Q: The target is a NIPSNAP domain-containing protein from Chloroflexota.

Target sequence: MLFMLKETWPTKSSVDVGKVAVQILSMPLPSYVKMYGPFVTLGGDGIKVYTVYDAEKGHEEEWHKELMKQQAEHFGIEGFKSSVEVVLSVQDALPLVGLSL

Starting antibody Fv, with heavy (HC) and light (LC) chains each numbered sequentially: VH: EVQLQESGPSLVKPSQTLSLTCSVTGDLVSSGVWSWIRKFPGNKLEYMGYISSDGRTYYHPSLKSRISITRDTSKNQYYLQLNSVTTEDTATYYCASEITLVWGAGTTVTVSS VL: DIVLTQSPATLSVTPGDSVSLSCRASQSVSFVLHWYQQKSHESPRLLIKYASILESGIPSRFSGSGSGTDFTLSINSVETEDFGMYFCQQMNQVPVTFGGGTKLEIK

Folding the sequences together gives this model.
């Protein structure tokens, strides 16, 4: 199952976000999760980061809870926002509309 | 400036429990992520596990039946316990900070009759 | 487990040579790869963190590059103090794994 993590924060909060990021990165991912990214862009609202996680079947809820816990580590950082969405690969999405690659 | 120092026995008999202490200065064991790593004869490194700031642990799957990592925040120390050792557990043992990636000096432990 | 393959196993050079050491991962480790130097009877010394960030106090002749599966440690103009073992470590995913090392030795 693919999870899309989107994070945004104002540039002035970058040091505080960076401290949390190092804390999270000091704990490696579970063996049942692959990470793609993070990918960073700068916008009018500050910094925006996209990360995709692929959790193995049977571990989806466990990984979702861990992601939510990691986002909670940003509590109190001014202007920090995040969202987690379940997304599909194109290979998984096309059959839902009767197509294939 | 974080510094780590391992202490414990240099010789342990087979089937006994290996117990090591990591003493930390320049940072708090109650914050951060703290690990144990060992280097075998022949220079192979194995990451044994960690204890995080909230006391959560991770153990290498090959060790999880025998390993325990604990801490005493009042002493600013954390500990390795490895049960039922064999000669295959002969190694140099390091403690390390996963936040700063600083390692201790290492302590060599020989498992022998 | 993510296997880190370092090449060459041994690199013999004359001081003043510039060298590159390779670390290749069996699957992506993103940017979460660290480089260490270890001399005989010493603990590992962090050189490069997160693929490309030079650790404070490390000479600027050391640099790191790469992401995903292919990583390089470069040493411009090797000095006599640089001889020893070099390891990569991935911390992207458990189990945390290390490369087999590259021995940098005098020719």
């Amino acid at each position: 199952m693919l999870f899309m993590l989107k994070e945004t924060w104002p540039t002035k909060s970058s040091v505080d976000v960076g401290k949390v990021a190092v804390q999270i990165l000091s704990m490696p991912l579970p063996s049942y999760v692959k990470m793609y990214g993070p990918f960073v862009t700068l916008g009018g609202d500050g910094i925006k980061v996209y990360t995709v996680y692929d959790a193995e079947k049977g571990h989806e809820e466990e990984w979702h809870k861990e992601l939510m816990k990691q986002q909670a580590e940003h509590f109190g950082i001014e202007g920090f926002k995040s969202s987690v969405e379940v997304v599909l690969s194109v290979q998984d999405a096309l059959p839902l509309v009767g197509l294939s690659l | 400036e974080v510094q780590l120092q391992e202490s414990g026995p240099s010789l342990v008999k087979p089937s006994q429990t290996l117990s090591l202490t990591c003493s930390v200065t320049g940072d708090l064991v109650s914050s951060g992520v703290w690990s144990w790593i060992r280097k075998f004869p022949g220079n192979k490194l194995e990451y044994m596990g960690y204890i995080s700031s909230d006391g959560r642990t991770y153990y290498h799957p090959s060790l999880k039946s025998r390993i325990s990592i604990t801490r005493d925040t009042s002493k600013n120390q954390y500990y390795l316990q490895l049960n039922s050792v064999t000669t295959e557990d002969t190694a140099t043992y390091y403690c390390a900070s996963e936040i700063t990636l600083v390692w201790g000096a290492g302590t060599t432990v020989t498992v022998s009759s | 487990d993510i296997v880190l393959t370092q090449s060459p196993a041994t690199l013999s050079v004359t001081p003043g040579d510039s060298v590159s050491l390779s670390c290749r991962a069996s699957q992506s480790v993103s940017f979460v790869l660290h480089w260490y130097q270890q001399k005989s009877h010493e603990s590992p010394r962090l050189l490069i963190k997160y693929a490309s960030i030079l650790e404070s106090g490390i000479p600027s002749r050391f640099s790191g590059s790469g992401s995903g599966t292919d990583f390089t440690l470069s040493i411009n103009s090797v000095e006599t103090e640089d001889f020893g073992m070099y390891f990569c470590q991935q911390m992207n995913q458990v189990p945390v794994t290390f490369g087999g090392g590259t021995k940098l030795e005098i020719k």

A: Every structure and binding outcome here is computed, not measured.

Q: Assume HC Y50→W/HC I99→V/LC Q93→V were introduced. Is binding predicted to drop?

A: Yes, sharply, with no reliable binding mode. Originally, HC Y50 lies against target M27, HC I99 against target V22 and Q23, and LC Q93 hydrogen-bonds to the target backbone at P30, S31 and V33. Valine's side chain cannot form such bonds, though any of the mutations could be responsible.

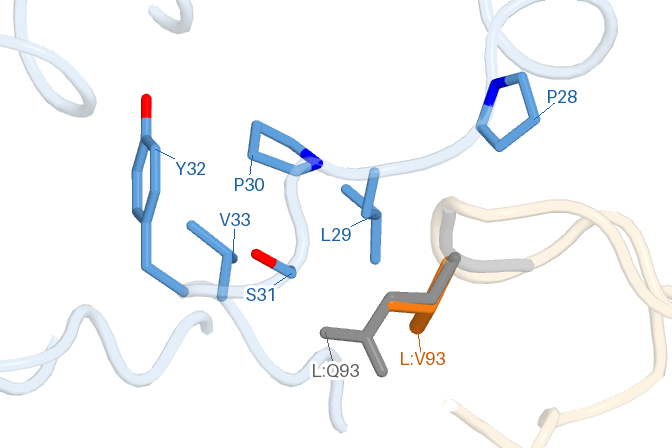
LC Q93→V overlaid on the earlier pose near target P30, S31 and V33, with the old side chain gray, the new orange and the target blue. Each close-up shows one of several predicted models, with close polar atoms joined by dashes; the text follows the consensus of the predictions, so the two can differ.

Q: Give a predicted verdict on HC I99→L/LC S30→P/LC V94→Q: tighter, looser, or the same?

A: Much looser, and the placement is uncertain. LC S30 hydrogen-bonded to the backbone of target G37, and LC V94 touched target P28 and P30. Proline removes a hydroxyl and glutamine brings polarity beside nonpolar rings, either of which may outweigh the conservative HC change.

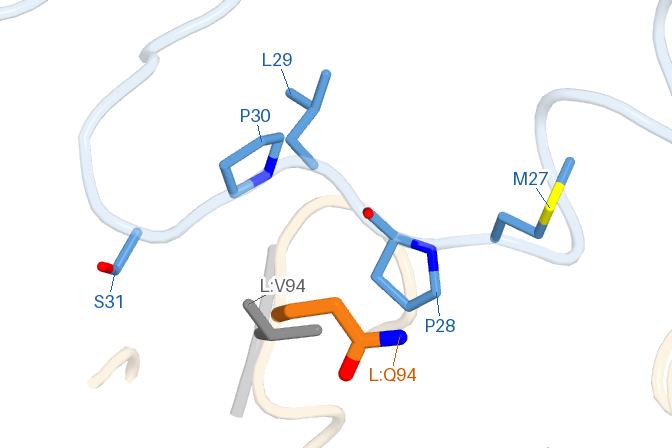
LC V94→Q overlaid on the earlier pose near target P28 and P30.

Q: Is HC V33→Q/LC F31→M/LC Q93→V predicted to be a poorer binder than the running best?

A: Yes, far poorer, with no dependable pose. HC V33 met target S26 and M27, while LC F31 covered target L25 and P38. Both contacts change along with the hydrogen-bonding LC Q93, so the causes cannot be separated.

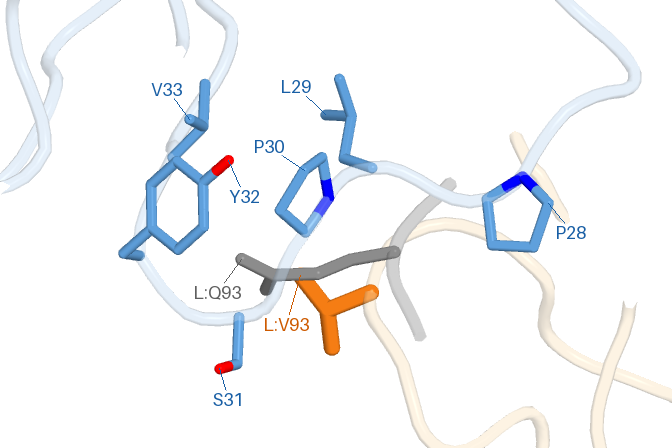
LC Q93→V beside target P28 through V33.

Q: Could HC R56→D/LC S30→M/LC V96→W weaken the interaction?

A: Yes, the prediction is much weaker, without a convincing complex. HC R56 formed a salt bridge with target E66, which aspartate would repel. LC S30 also loses its hydroxyl, and tryptophan may crowd target P28, where LC V96 rested.

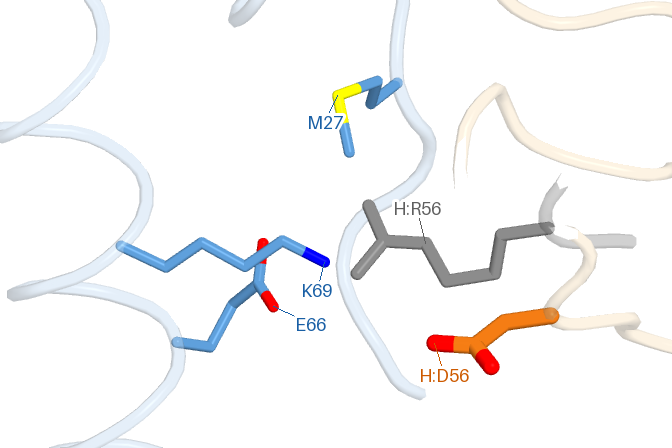
HC R56→D with target M27, E66 and K69.

Q: Suppose HC Y50→V/LC Y50→F/LC V94→F were introduced. Is binding predicted to drop?

A: No, it is predicted to stay about level. HC V50 still reaches target M27, now joined by HC S52 and Y58. LC F50 keeps target L25, suggesting the hydroxyl is dispensable. LC F94 loses target P30 but retains P28 and its backbone hydrogen bond to L29.

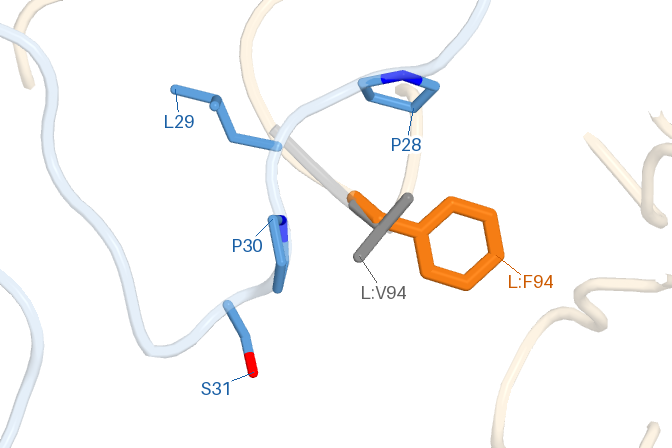
LC V94→F beside target P28, L29 and P30.

Q: What is the predicted verdict on HC D54→W/HC R56→A/HC I99→Y?

A: Much looser, with no trustworthy placement. The mutations remove the charges behind both salt bridges, HC D54 to target K69 and HC R56 to target E66. Tyrosine may also be too bulky beside target V22 and Q23.

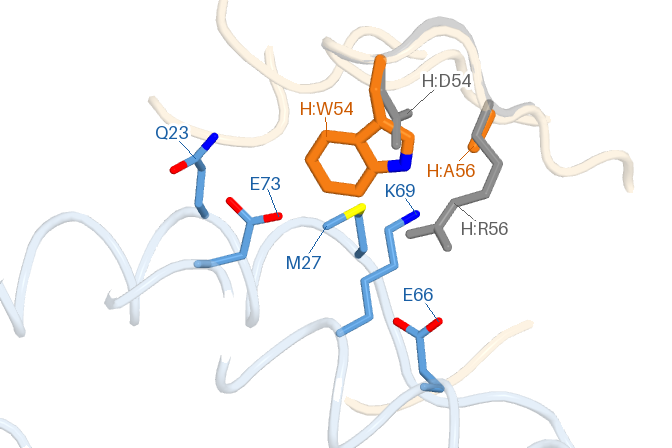
HC D54→W/HC R56→A overlaid on the earlier pose near target E66 and K69.

Q: Is HC E98→S expected to bind more poorly than the running best?

A: No, it is a better predicted binder and becomes the running best. Both side chains touch target S26, so that contact does not explain the gain. Plausibly, glutamate pays to shed water without finding a positive partner, a cost that neutral serine reduces.

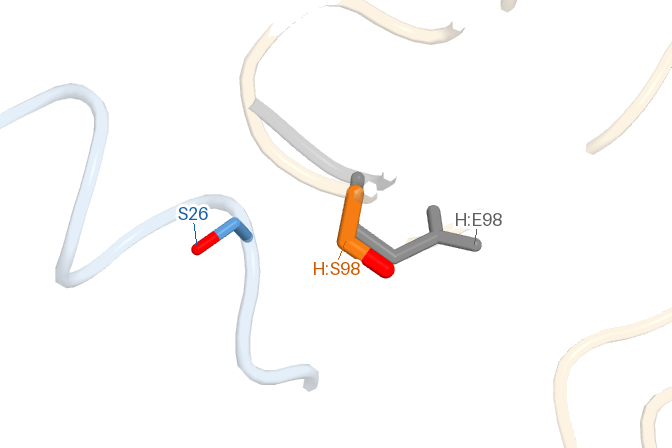
HC E98→S beside target S26.

Q: Could HC Y50→E/HC I99→L/LC Y50→V weaken the interaction?

A: Yes, modelled binding falls steeply and no pose is reliable. HC Y50 contacted target M27, HC I99 target Q23, and LC Y50 target L25. A charge beside methionine and a shorter reach toward leucine are both plausible causes.

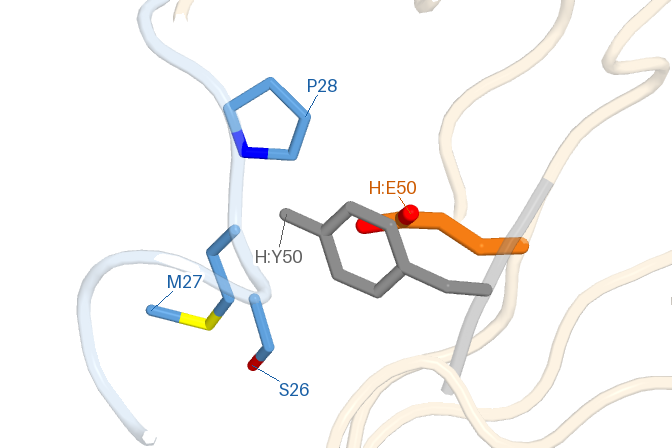
HC Y50→E with target S26, M27 and P28.

Q: Assume HC S98→Q/HC I99→L/LC V32→I were introduced. Is binding predicted to drop?

A: No, it is predicted to rise, and all three carry forward. HC Q98 adds a hydrogen bond to the backbone of target S26. HC L99 spans target V22, Q23 and S26, where isoleucine reached only Q23. The longer LC I32 settles against target L25, which valine only grazed. HC S52 also gains target M27, while LC M91 loses target P28. No single mutation can take the credit.

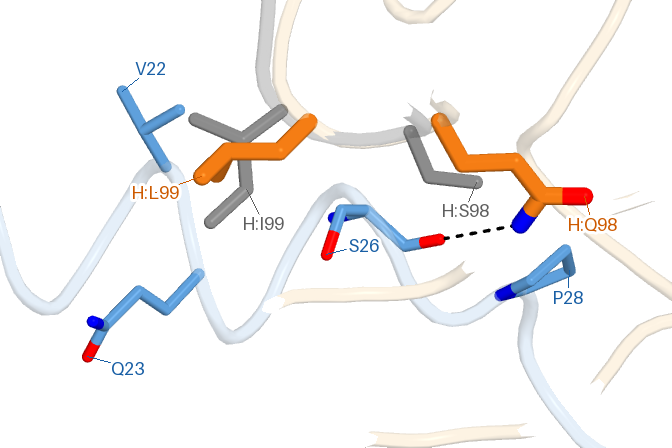
HC S98→Q/HC I99→L with target V22, Q23 and S26.

Q: Give a predicted verdict on HC L28→S: tighter, looser, or the same?

A: Much looser, and the binding mode becomes uncertain. HC L28 has no lasting contact with the target, so contacts do not explain this.

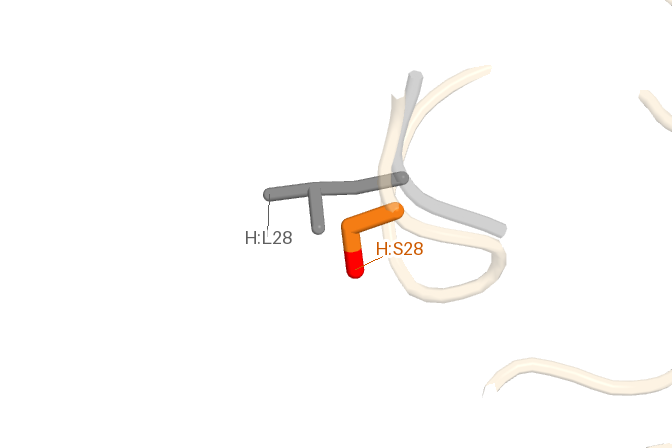
HC L28→S overlaid on the earlier pose, with no target residue close enough to draw.

Q: Is HC V33→L predicted to be a poorer binder than the running best?

A: Yes, poorer. Valine touches target S26 and M27, but leucine keeps only M27. HC Y50 and S52 also lose target M27, and HC Q98 no longer nestles against target S26. The larger side chain seems to hold its neighbours off the surface.

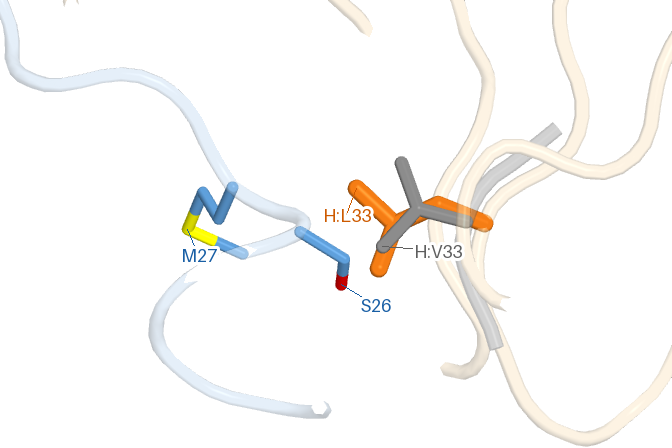
HC V33→L beside target S26 and M27.

Q: Could HC L28→S/HC Q98→M/LC M91→Q weaken the interaction?

A: Unlikely; predicted binding stays similar, and the running best stands. The pose differs, however, with HC M98 and LC Q91 meeting target M68 instead of S26. HC S28 still makes no stable contact, and this new arrangement says little about whether the original one tolerates it.

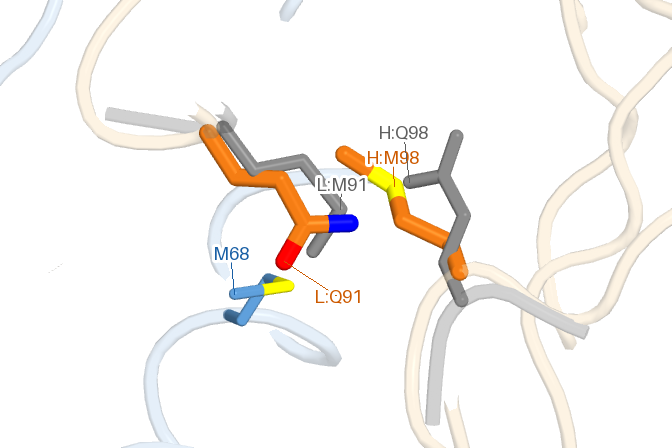
HC Q98→M/LC M91→Q near target M68, with the old binder overlaid on the new pose.

Q: Suppose HC L99→I were introduced. Is binding predicted to drop?

A: No, it is predicted to stay about level, and leucine is kept. Both isomers cover target V22, Q23 and S26. This suggests that the earlier gain owed more to HC Q98 or LC I32 than to leucine.

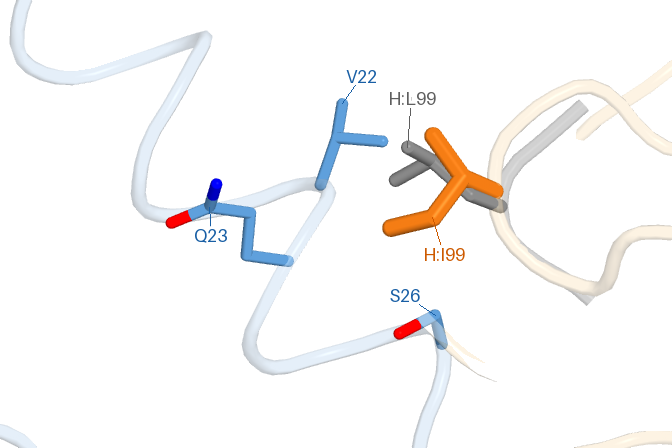
HC L99→I with target V22, Q23 and S26.

Q: What is the predicted verdict on LC Q93→L?

A: Much looser. Leucine still touches target L29, but the hydrogen bonds to the target backbone at P30, S31 and V33 vanish. So do the HC D54 salt bridge to target K69 and the LC S30 bond to target G37. Glutamine's amide appears to anchor the wider interface, which also fits the losses in both rounds containing LC Q93→V.

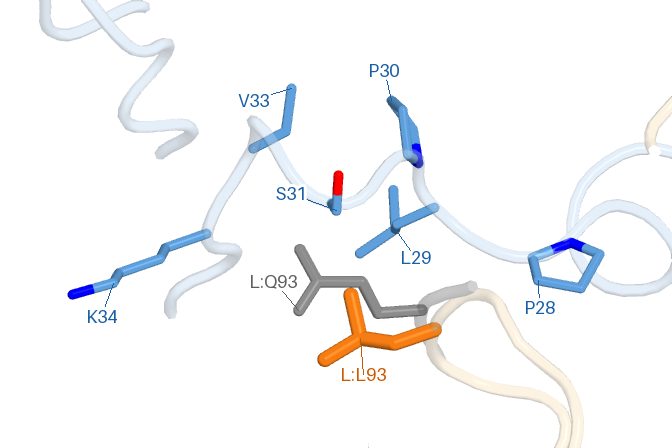
LC Q93→L beside target L29, P30, S31 and V33.

Q: Is HC T100→N/LC M91→Q/LC N92→L expected to bind more poorly than the running best?

A: No, it is predicted to bind better and becomes the running best. LC L92 keeps the backbone hydrogen bond to target L29 and adds nonpolar contact with L29 and M35, a plausible but unisolated source of the gain. LC Q91 only brushes the target, and HC position 100 has no regular contact before or after. HC Y50 takes over target P28 from LC V96, and LC Q93 gives up its bond to target S31.

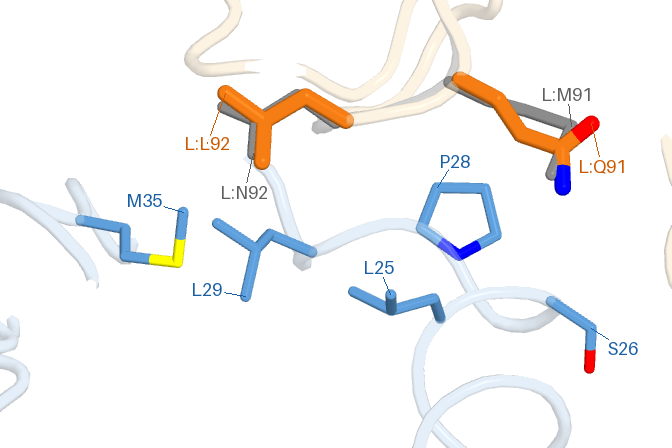
LC M91→Q/LC N92→L with target S26, L29 and M35.

Q: Could HC V33→Q/HC Y50→I/LC I32→F weaken the interaction?

A: Yes, it is predicted to weaken it greatly. HC Q33 hydrogen-bonds to target S26 and LC F32 reaches target M35. But HC I50 loses target P28, HC Q98 loses its bond to target S26, and LC F31 and Y50 both leave target L25. The enlarged side chains may displace useful neighbours.

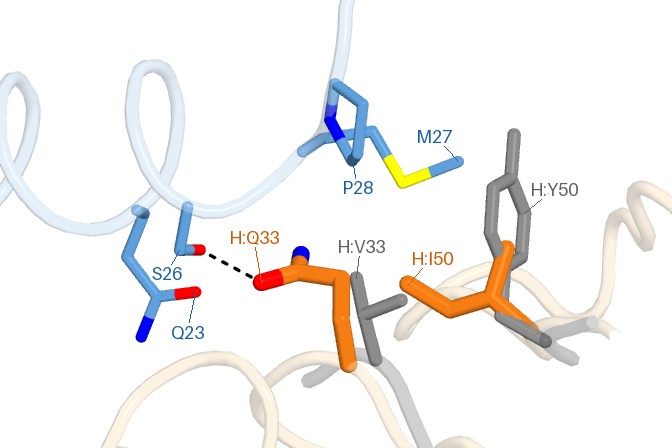
HC V33→Q/HC Y50→I with target S26, M27 and P28.

Q: Assume HC S52→K/HC L99→D/LC L92→F were introduced. Is binding predicted to drop?

A: Yes, sharply. HC K52 gains a salt bridge to target E66, and LC F92 preserves leucine's contacts. HC D99 hydrogen-bonds to target S26 but abandons V22 and Q23, while HC V33, HC Y50 and LC S30 each lose a contact. Trading a hydrophobic side chain for a charge at HC 99 is a likely contributor.

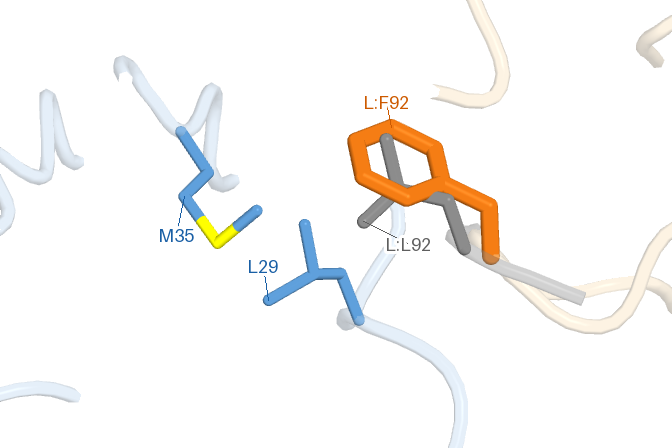
LC L92→F beside target L29 and M35.

Q: Give a predicted verdict on HC S52→R/HC R56→P/LC Y50→S: tighter, looser, or the same?

A: Much looser. HC R52 takes over the salt bridge to target E66 from position 56, but likewise sits near the positive target K69. LC S50 no longer holds target L25, and contacts with target M27, M35 and G37 are lost elsewhere. Relocating the bridge apparently cannot offset these losses.

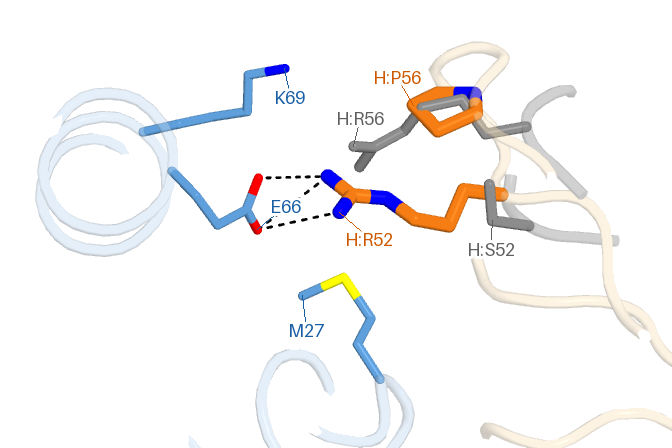
HC S52→R/HC R56→P with target M27, E66 and K69.

Q: Which design comes out best overall?

A: The one carrying HC E98→Q/HC I99→L/HC T100→N/LC V32→I/LC M91→Q/LC N92→L. It is predicted to bind far better than the start, with a confidently modelled interface.

Final sequence: VH: EVQLQESGPSLVKPSQTLSLTCSVTGDLVSSGVWSWIRKFPGNKLEYMGYISSDGRTYYHPSLKSRISITRDTSKNQYYLQLNSVTTEDTATYYCASQLNLVWGAGTTVTVSS VL: DIVLTQSPATLSVTPGDSVSLSCRASQSVSFILHWYQQKSHESPRLLIKYASILESGIPSRFSGSGSGTDFTLSINSVETEDFGMYFCQQQLQVPVTFGGGTKLEIK

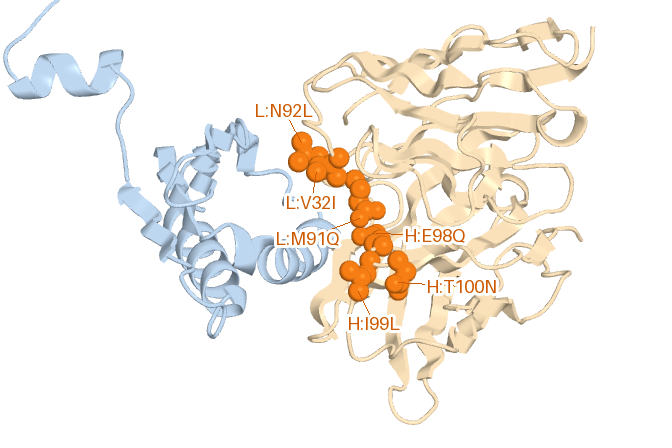
The final complex, with the target pale blue, the binder pale orange and side chains that differ from the start as orange spheres.

Q: What does this target want from a binder?

A: The predictions favor nonpolar cover over the target's V22 to P30 stretch and nearby M35 and P38. That means leucine or isoleucine at HC 99, compact valine at HC 33, and HC Y50 over target M27 and P28. It also means LC F31, I32 and an aromatic LC 50 around target L25, LC L92 against target L29 and M35, and a hydrophobic LC 94 by target P28.

The favored polar anchors mostly grip the target's backbone: LC Q93 above all, along with LC S30, HC Q98 and the main chain of LC 92 and 94. HC D54 and R56 complement target K69 and E66.

The predictions argue against a nonpolar LC 93, a larger HC 33, glutamate at HC 98 and, for unexplained reasons, HC L28→S alone. Less certainly, since the evidence comes from combined mutations, they disfavor acidic residues at HC 50, 56 or 99, and new polar contacts bought at the expense of hydrophobic ones.